The target is an EthD domain-containing protein from Hypocreales: MATVMVLYPKTTGGLSFDMRYYVSNHMPLVVKIWGPLGLESWEVLSFDNNPDPRYYACSIFKFADTAQAEQSLAVPEASTLFEDVPNFTNITPTVILGKVTGSWSKA

The starting binder is a nanobody, numbered sequentially along its chain: QVQLVESGGGLAKPGGSLRLSCVATGTPSDSSIMGWYRQAPGKDRELVAEITRRGNTIYADSVKGRFTISRDDAKNAVYLQMSDLKSEDTAVYYCNIQFFYRAGYGMGTDDYWGQGTRVTVSS

The predicted pose of the binder on its target:
């Protein structure tokens, strides 16, 4: 199990983030490209109600293993996802990949 | 090479109008944010307005309602319509284009700046 986190850091100056586009337009594009490569789920976090001084938003992508996550981040078709970013935000995202070394789920 | 050519600056009276234009050449992709920044004497450069590829806009509070940013992707151009000009708007205005690209697992941006065009608002 591996997790990709995409973080949108707050910057000085004006911030623009179109959350509706991100969830309704960008995420289906992510599923189209990464779904066949092992994407298992996505979640988008908004910090509007509980502001974080460092980040405006975050998305969490679950993959079966690190190899599938790395392949998904590296495929040429992923350029479409990165090139879509200026359609919804002026924030440059930070992308972090981690291997899951422990988990618990309530059935 | 990316080159940005600005025009439209000059002298205006309070309450007047100016239209700034910026045309880009040699752009590496369509994946861009376009904007205008300004720098008054003795001050830091500040954001005036930005526009995304889909047309979403951000304005500094000090210009909101008076300035309008627009873009024309066919001409690789960004415009700033300035209305109801005030002495506080006196500054050098810079065109900015940011391009988003892949960098390893993540992203980077390349920023390009015009030479600046002077706007002076005085009675």
């Amino acid at each position: 199990m591996a997790t990709v986190m995409v973080l949108y850091p707050k910057t000085t100056g004006g911030l623009s983030f179109d959350m509706r586009y991100y969830v309704s337009n960008h995420m289906p594009l992510v599923v189209k490209i990464w779904g066949p490569l092992g994407l298992e789920s996505w979640e988008v976090l908004s910090f509007d109600n509980n502001p974080d001084p460092r980040y405006y938003a975050c998305s969490i992508f679950k993959f079966a293993d690190t190899a599938q996550a790395e392949q998904s981040l590296a495929v040429p078709e992923a350029s479409t996802l990165f090139e879509d970013v200026p359609n919804f935000t002026n924030i440059t995202p930070t992308v972090i990949l981690g291997k899951v070394t422990g988990s618990w789920s309530k059935a | 090479q990316v080159q940005l050519v600005e025009s439209g600056g000059g002298l205006a009276k309070p309450g007047g109008s100016l239209r700034l234009s910026c045309v880009a050449t040699g752009t590496p992709s369509d994946s861009s944010i376009m904007g205008w920044y300004r720098q008054a004497p003795g001050k830091d450069r500040e954001l005036v307005a930005e526009i995304t590829r889909r047309g979403n806009t951000i304005y500094a509070d000090s210009v909101k309602g008076r300035f309008t940013i627009s873009r024309d992707d066919a001409k690789n151009a960004v415009y700033l319509q300035m209305s109801d000009l005030k002495s506080e708007d006196t500054a050098v205005y810079y065109c900015n284009i940011q391009f988003f690209y892949r960098a390893g697992y993540g992203m980077g941006t390349d920023d390009y700046w015009g030479q600046g065009t002077r706007v002076t608002v005085s009675s």

All structures and changes in binding described here are computed, not measured.

The first variant swaps Ile33 to Val in the binder's CDR1, where isoleucine rests against the target's Pro86 and Asn90. Carrying this swap, the binder is predicted to bind like the starting design, which remains the incumbent. Valine keeps Pro86 but loses Asn90, which other binder residues pick up, perhaps compensating.

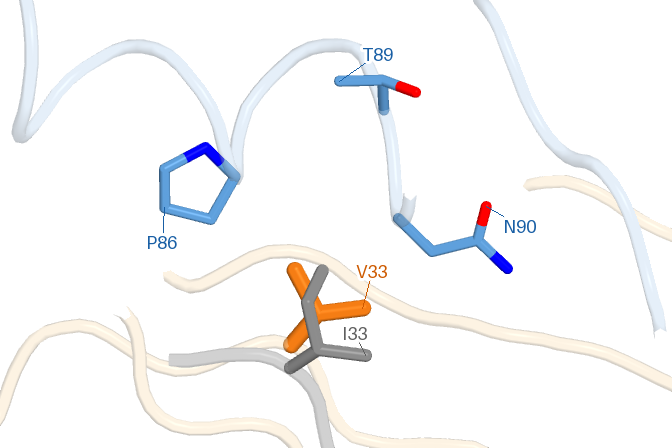
Ile33 to Val beside target Pro86, Thr89 and Asn90, with the old side chain gray, the new one orange and target residues blue. These views use one predicted model apiece and draw its polar contacts as dashes; some don't hold up in repeat predictions, and the text doesn't count them.

In CDR2, Arg54 forms a salt bridge with the target's Asp18 and lies against Tyr21 and Asn87. With Arg54 to Gly, the predicted interaction is essentially unaffected, and the incumbent stays. Glycine only grazes Pro86 and Asn87, so the salt bridge seems to contribute little.

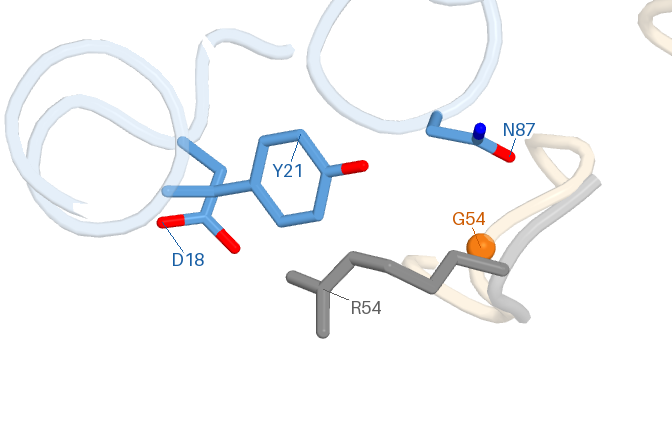
Arg54 to Gly near target Asp18, Tyr21 and Asn87.

The next variant combines Ile33 to Thr, Ile58 to Arg in CDR2 and Gly106 to Ala in CDR3. Ile33 touches the target's Pro86 and Asn90, Ile58 covers its Gly14, Leu15 and Ser16 loop, and Gly106 skims Phe82 and Val95. Relative to the incumbent, these swaps make the modelled interaction weaker and are dropped. Arg58 adds a hydrogen bond to the Leu15 backbone, but Thr33 hardly reaches the target and Ala106 makes no lasting contact. The binder's Ser31 and Arg53 also lose backbone bonds to the target. No single swap can be blamed.

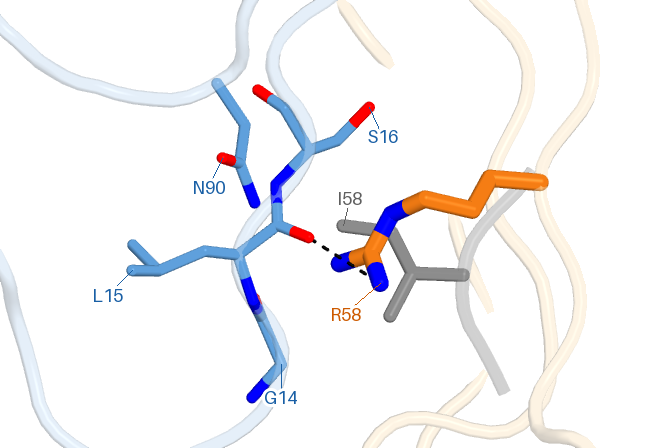
Ile58 to Arg beside target Gly14, Leu15, Ser16 and Asn90.

Gly106 to Gln puts a side chain where the binder only brushes the target's Phe82 and Val95. Carrying it, the binder is predicted to bind better and becomes the incumbent. Glutamine lies against Val95 and hydrogen-bonds to its backbone, probably giving CDR3 an extra hold on this target strand.

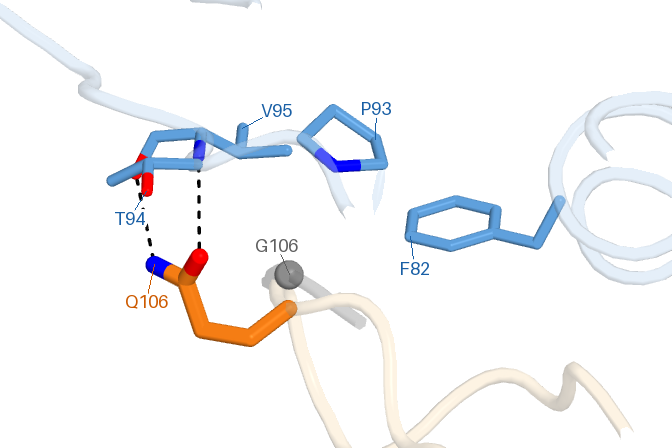
Gly106 to Gln near target Phe82, Pro93, Thr94 and Val95.

Ile33 to Val is now tried alongside Gln106, again shortening the side chain against the target's Pro86 and Asn90. The computed interaction suffers, so Ile33 stays. Valine keeps both partners, and the small contact shifts elsewhere do not clearly explain why this outcome differs from the earlier one.

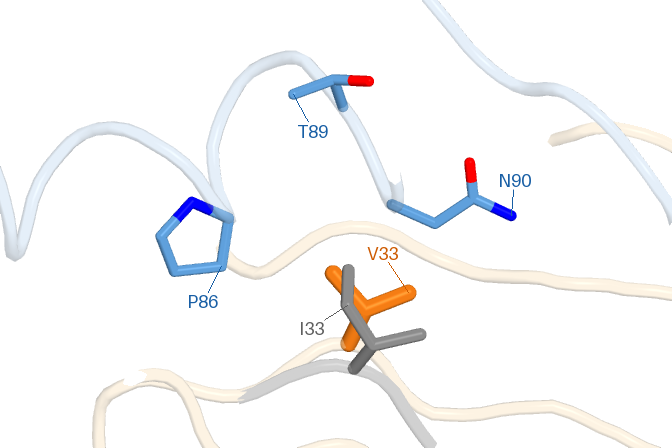
Ile33 to Val beside target Pro86, Thr89 and Asn90.

Met107 in CDR3 nestles among the target's Phe82, Val85, Thr92 and Pro93. Relative to the incumbent, Met107 to Gln makes the predicted interaction weaker and is discarded. Glutamine keeps those neighbors and even bonds to the Phe82 backbone. Burying a polar amide in this largely hydrophobic patch probably costs more than the bond returns.

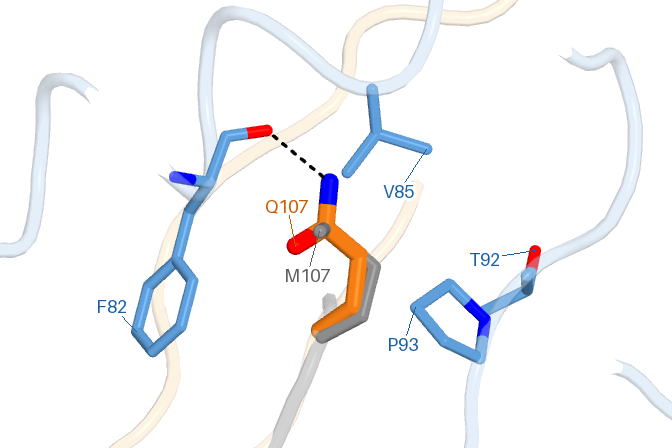
Met107 to Gln among target Phe82, Val85, Thr92 and Pro93.

Arg54 to Asn replaces a side chain that, in this model, leans on the target's Tyr21 and Asn87. The binder is expected to bind like the incumbent, which stays. Asparagine gives up Tyr21 but hydrogen-bonds to the Asn87 backbone, apparently an even trade.

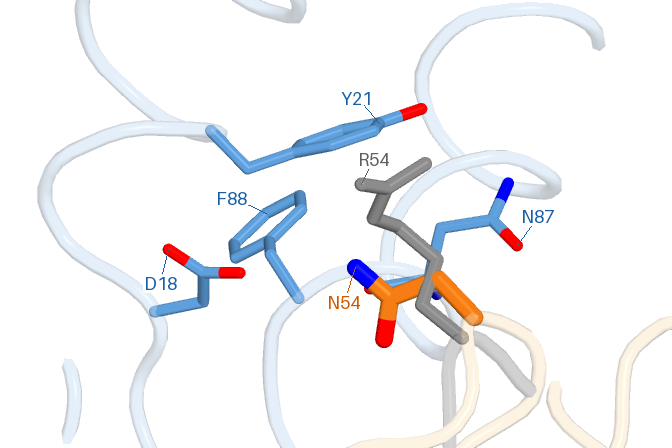
Arg54 to Asn near target Asp18, Tyr21, Asn87 and Phe88.

Thr52 to Ala trims a CDR2 residue that lightly touches the target's Ser16 and Pro86. The modelled interaction is about the same, and the swap is not kept. Alanine stays at the margin, near Pro86 and Asn87. The binder's Glu50, Asn56 and Gln98 gain hydrogen bonds while Ser31 and Arg53 lose theirs, changes that may cancel.

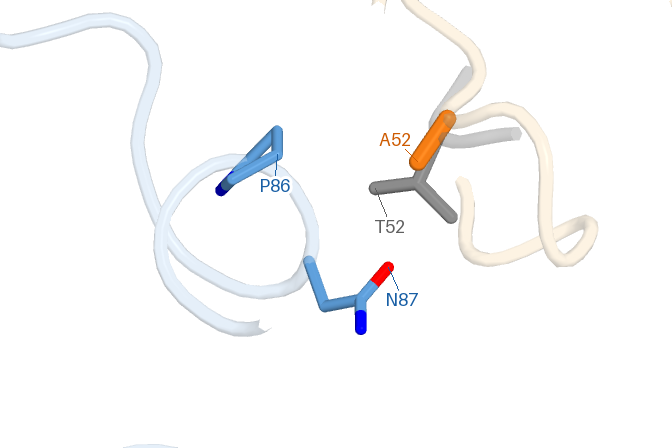
Thr52 to Ala near target Pro86 and Asn87, with the old binder laid onto the new pose.

Gln98 in CDR3 makes only glancing contact with the target's Thr92. Relative to the incumbent, Gln98 to Arg makes the predicted interaction much stronger, and this variant takes over. Arginine itself merely grazes Asn90, while the binder's Ile58 reaches Asn90 and Arg102 reaches Ala78. These contacts do not explain so large a gain. Arginine might help shape CDR3, but that is conjecture.

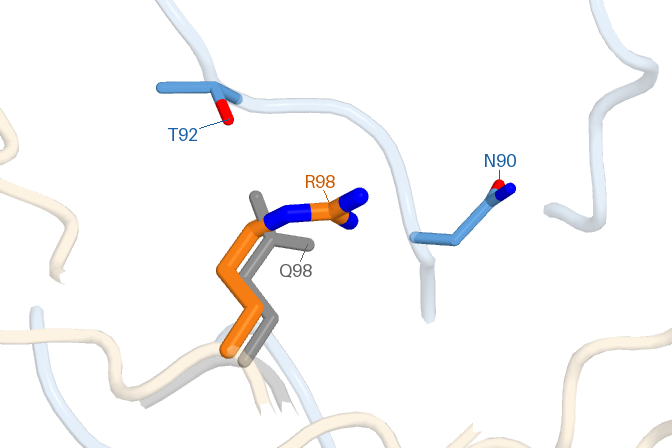
Gln98 to Arg near target Asn90 and Thr92.

Arg54 to Ile replaces the arginine that pairs with the target's Asp18 and touches Tyr21 and Asn87. Carrying it, the binder is predicted to bind worse, so the incumbent stands. Isoleucine keeps Tyr21 and Asn87 but loses the salt bridge. Since glycine and asparagine are tolerated without that bridge, the likelier problem is a bulky hydrophobic group in polar surroundings.

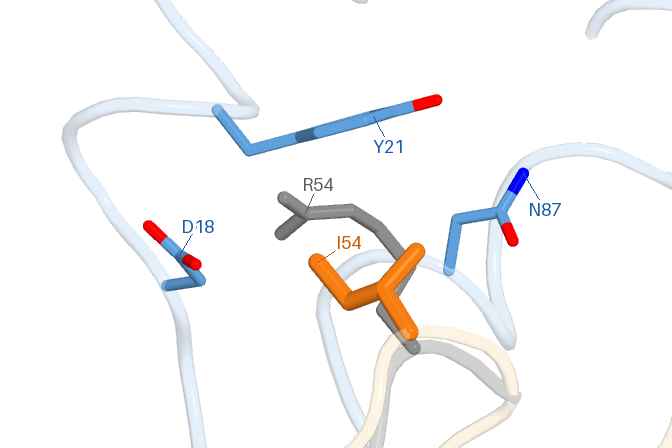
Arg54 to Ile near target Asp18, Tyr21 and Asn87.

Another variant combines Ile58 to Asn, Arg98 to Gly and, in CDR3, Gly104 to Leu. Ile58 contacts the target's Gly14, Ser16 and Asn90, while Arg98 skims Asn90 and Gly104 skims Leu73. The computed interaction suffers badly, and all three swaps are dropped. No reliable binding arrangement emerges, so new contacts cannot be read. Losing Arg98 is a plausible cause, but the other swaps may share the responsibility.

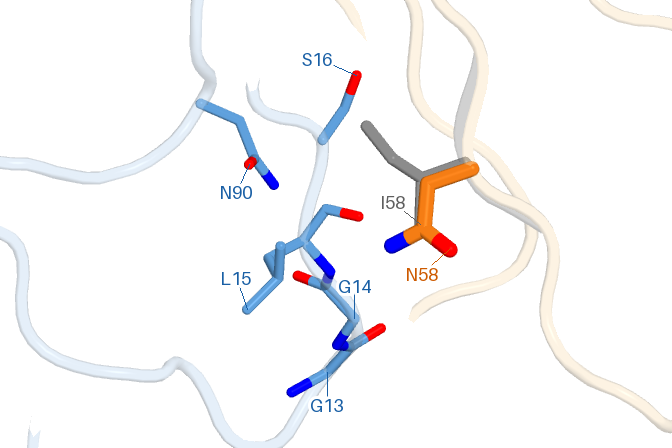
Ile58 to Asn near target Gly13 to Ser16 and Asn90, with the variant laid onto the earlier design's pose.

Arg102 in CDR3 hydrogen-bonds to the target's Ser79 and the backbone of Leu73, Ala74 and Val75, and rests on Ala78 and Phe82. Relative to the incumbent, Arg102 to Trp makes the predicted interaction neither stronger nor weaker, and arginine stays. Tryptophan retains only the bond to Leu73 but spreads over Leu73, Ala78, Ser79, Phe82 and Val95. Hydrophobic contact seems to make up for the lost polar bonds.

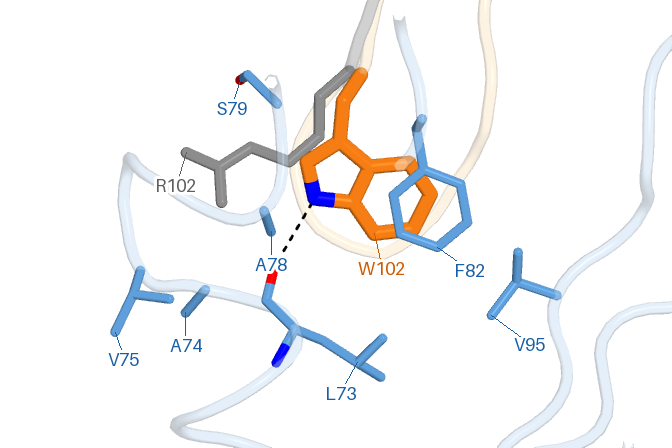
Arg102 to Trp among target Leu73, Ala74, Val75, Ala78, Ser79, Phe82 and Val95.

Ile33 to Val returns, now with Arg98 present, at the same contact with the target's Pro86 and Asn90. The binder is expected to bind like the incumbent, which stays. Valine preserves both contacts, so it appears a near substitute with no advantage in any background tried.

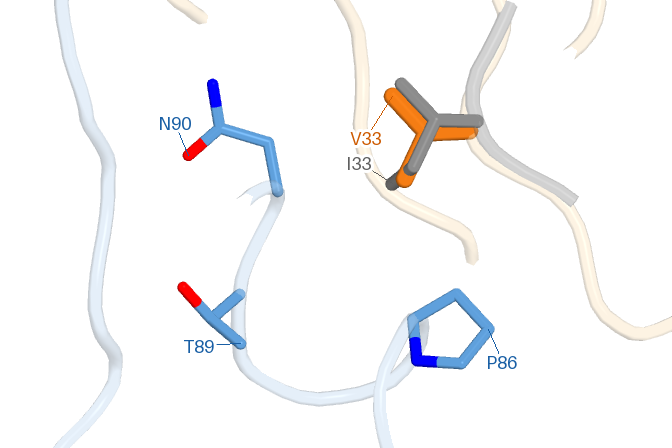
Ile33 to Val beside target Pro86, Thr89 and Asn90.

Arg54 to Thr, Ile58 to Ala and Gln106 to Met come together next. On the target, Arg54 engages Asp18, Tyr21 and Asn87, Ile58 touches Gly14, Ser16 and Asn90, and Gln106 bonds to Val95. The predicted interaction benefits, and this variant becomes the incumbent. Thr54 hydrogen-bonds to the Asn87 backbone, Ala58 sits against Gly14 and Leu15, and the binder's framework Leu47 now reaches Gly14. Met106 only brushes Phe82 and Val95, so glutamine's bond is dispensable here. Smaller CDR2 side chains may let the target loop settle closer, but no swap can be credited alone.

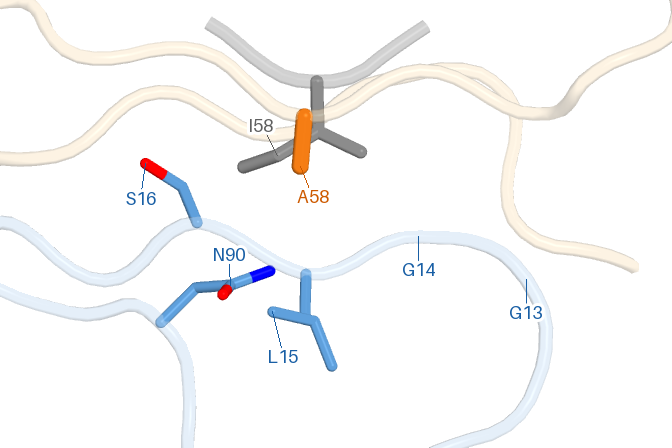
Ile58 to Ala beside target Gly13 to Ser16 and Asn90.

A further variant joins Ser32 to Lys in CDR1 with Arg102 to Trp and Met107 to Gln. Ser32 skims the target's Pro86, Arg102 grips the region from Leu73 to Phe82, and Met107 contacts Phe82, Val85 and Pro93. Relative to the incumbent, the swaps make the modelled interaction far weaker and are discarded. Lys32 remains peripheral, Trp102 again trades polar bonds for broad contact, and Gln107 leaves Val85, touching Val95 and bonding to the Pro93 backbone. Gln107 is the main suspect given its earlier result, though that may not account for the whole loss.

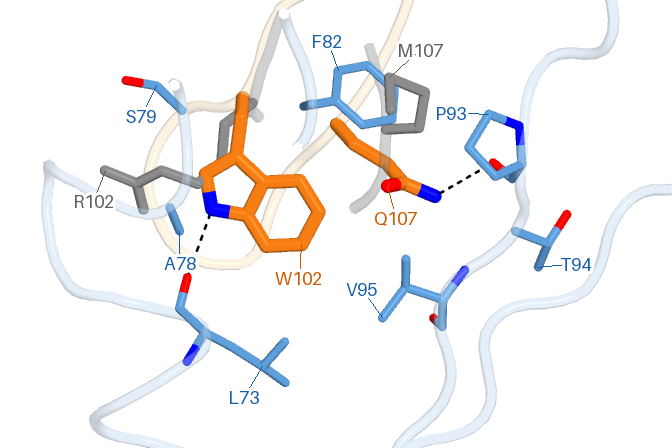
Arg102 to Trp and Met107 to Gln near target Leu73, Ala78, Ser79, Phe82 and Pro93 to Val95.

Arg53 in CDR2 lies against the target's Asn87 and forms a backbone-to-backbone hydrogen bond with Pro86. Carrying Arg53 to Gly, the binder is predicted to bind like the incumbent, which is retained. The backbone bond survives, suggesting that the main chain does the work here.

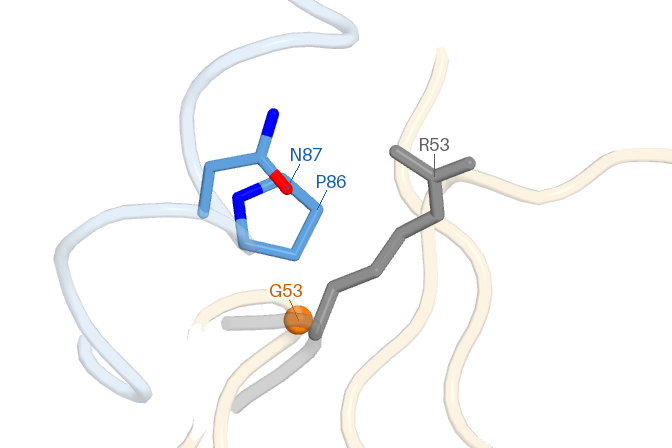
Arg53 to Gly beside target Pro86 and Asn87.

The best design overall carries Arg54 to Thr, Ile58 to Ala, Gln98 to Arg and Gly106 to Met. It has a confidently modelled interface and is predicted to bind far better than the start.

Its sequence is: QVQLVESGGGLAKPGGSLRLSCVATGTPSDSSIMGWYRQAPGKDRELVAEITRTGNTAYADSVKGRFTISRDDAKNAVYLQMSDLKSEDTAVYYCNIRFFYRAGYMMGTDDYWGQGTRVTVSS

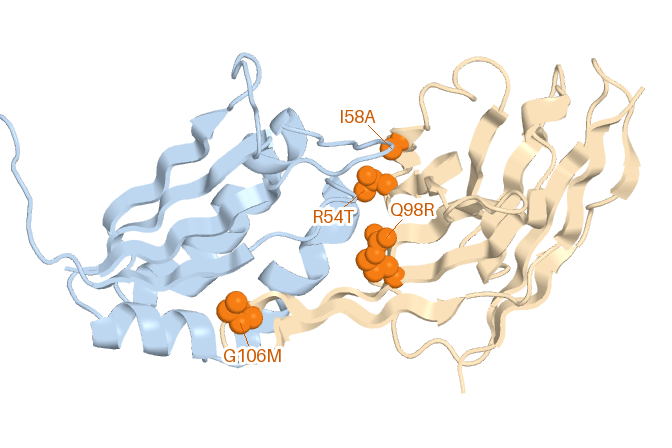
The final complex, with the target pale blue, the binder pale orange and side chains that differ from the start as orange spheres.

For this target, the predictions favor hydrophobic CDR3 side chains over Phe82, Val85, Pro86 and Pro93, supplied by the binder's Met107 and the unvaried Phe100, with Ile33 alongside. They favor Arg98, the clearest single gain despite its scant contact. Binder position 102 accepts a large side chain, either arginine or tryptophan, against the target's Leu73 to Phe82 region. Position 106 does well with glutamine or, in combination, methionine. In CDR2, position 53 mainly needs its backbone, position 54 accepts a small polar residue, and alanine suits position 58 alongside Thr54 and Met106. The predictions argue against glutamine at 107, isoleucine at 54, and assuming that an added hydrogen bond must help.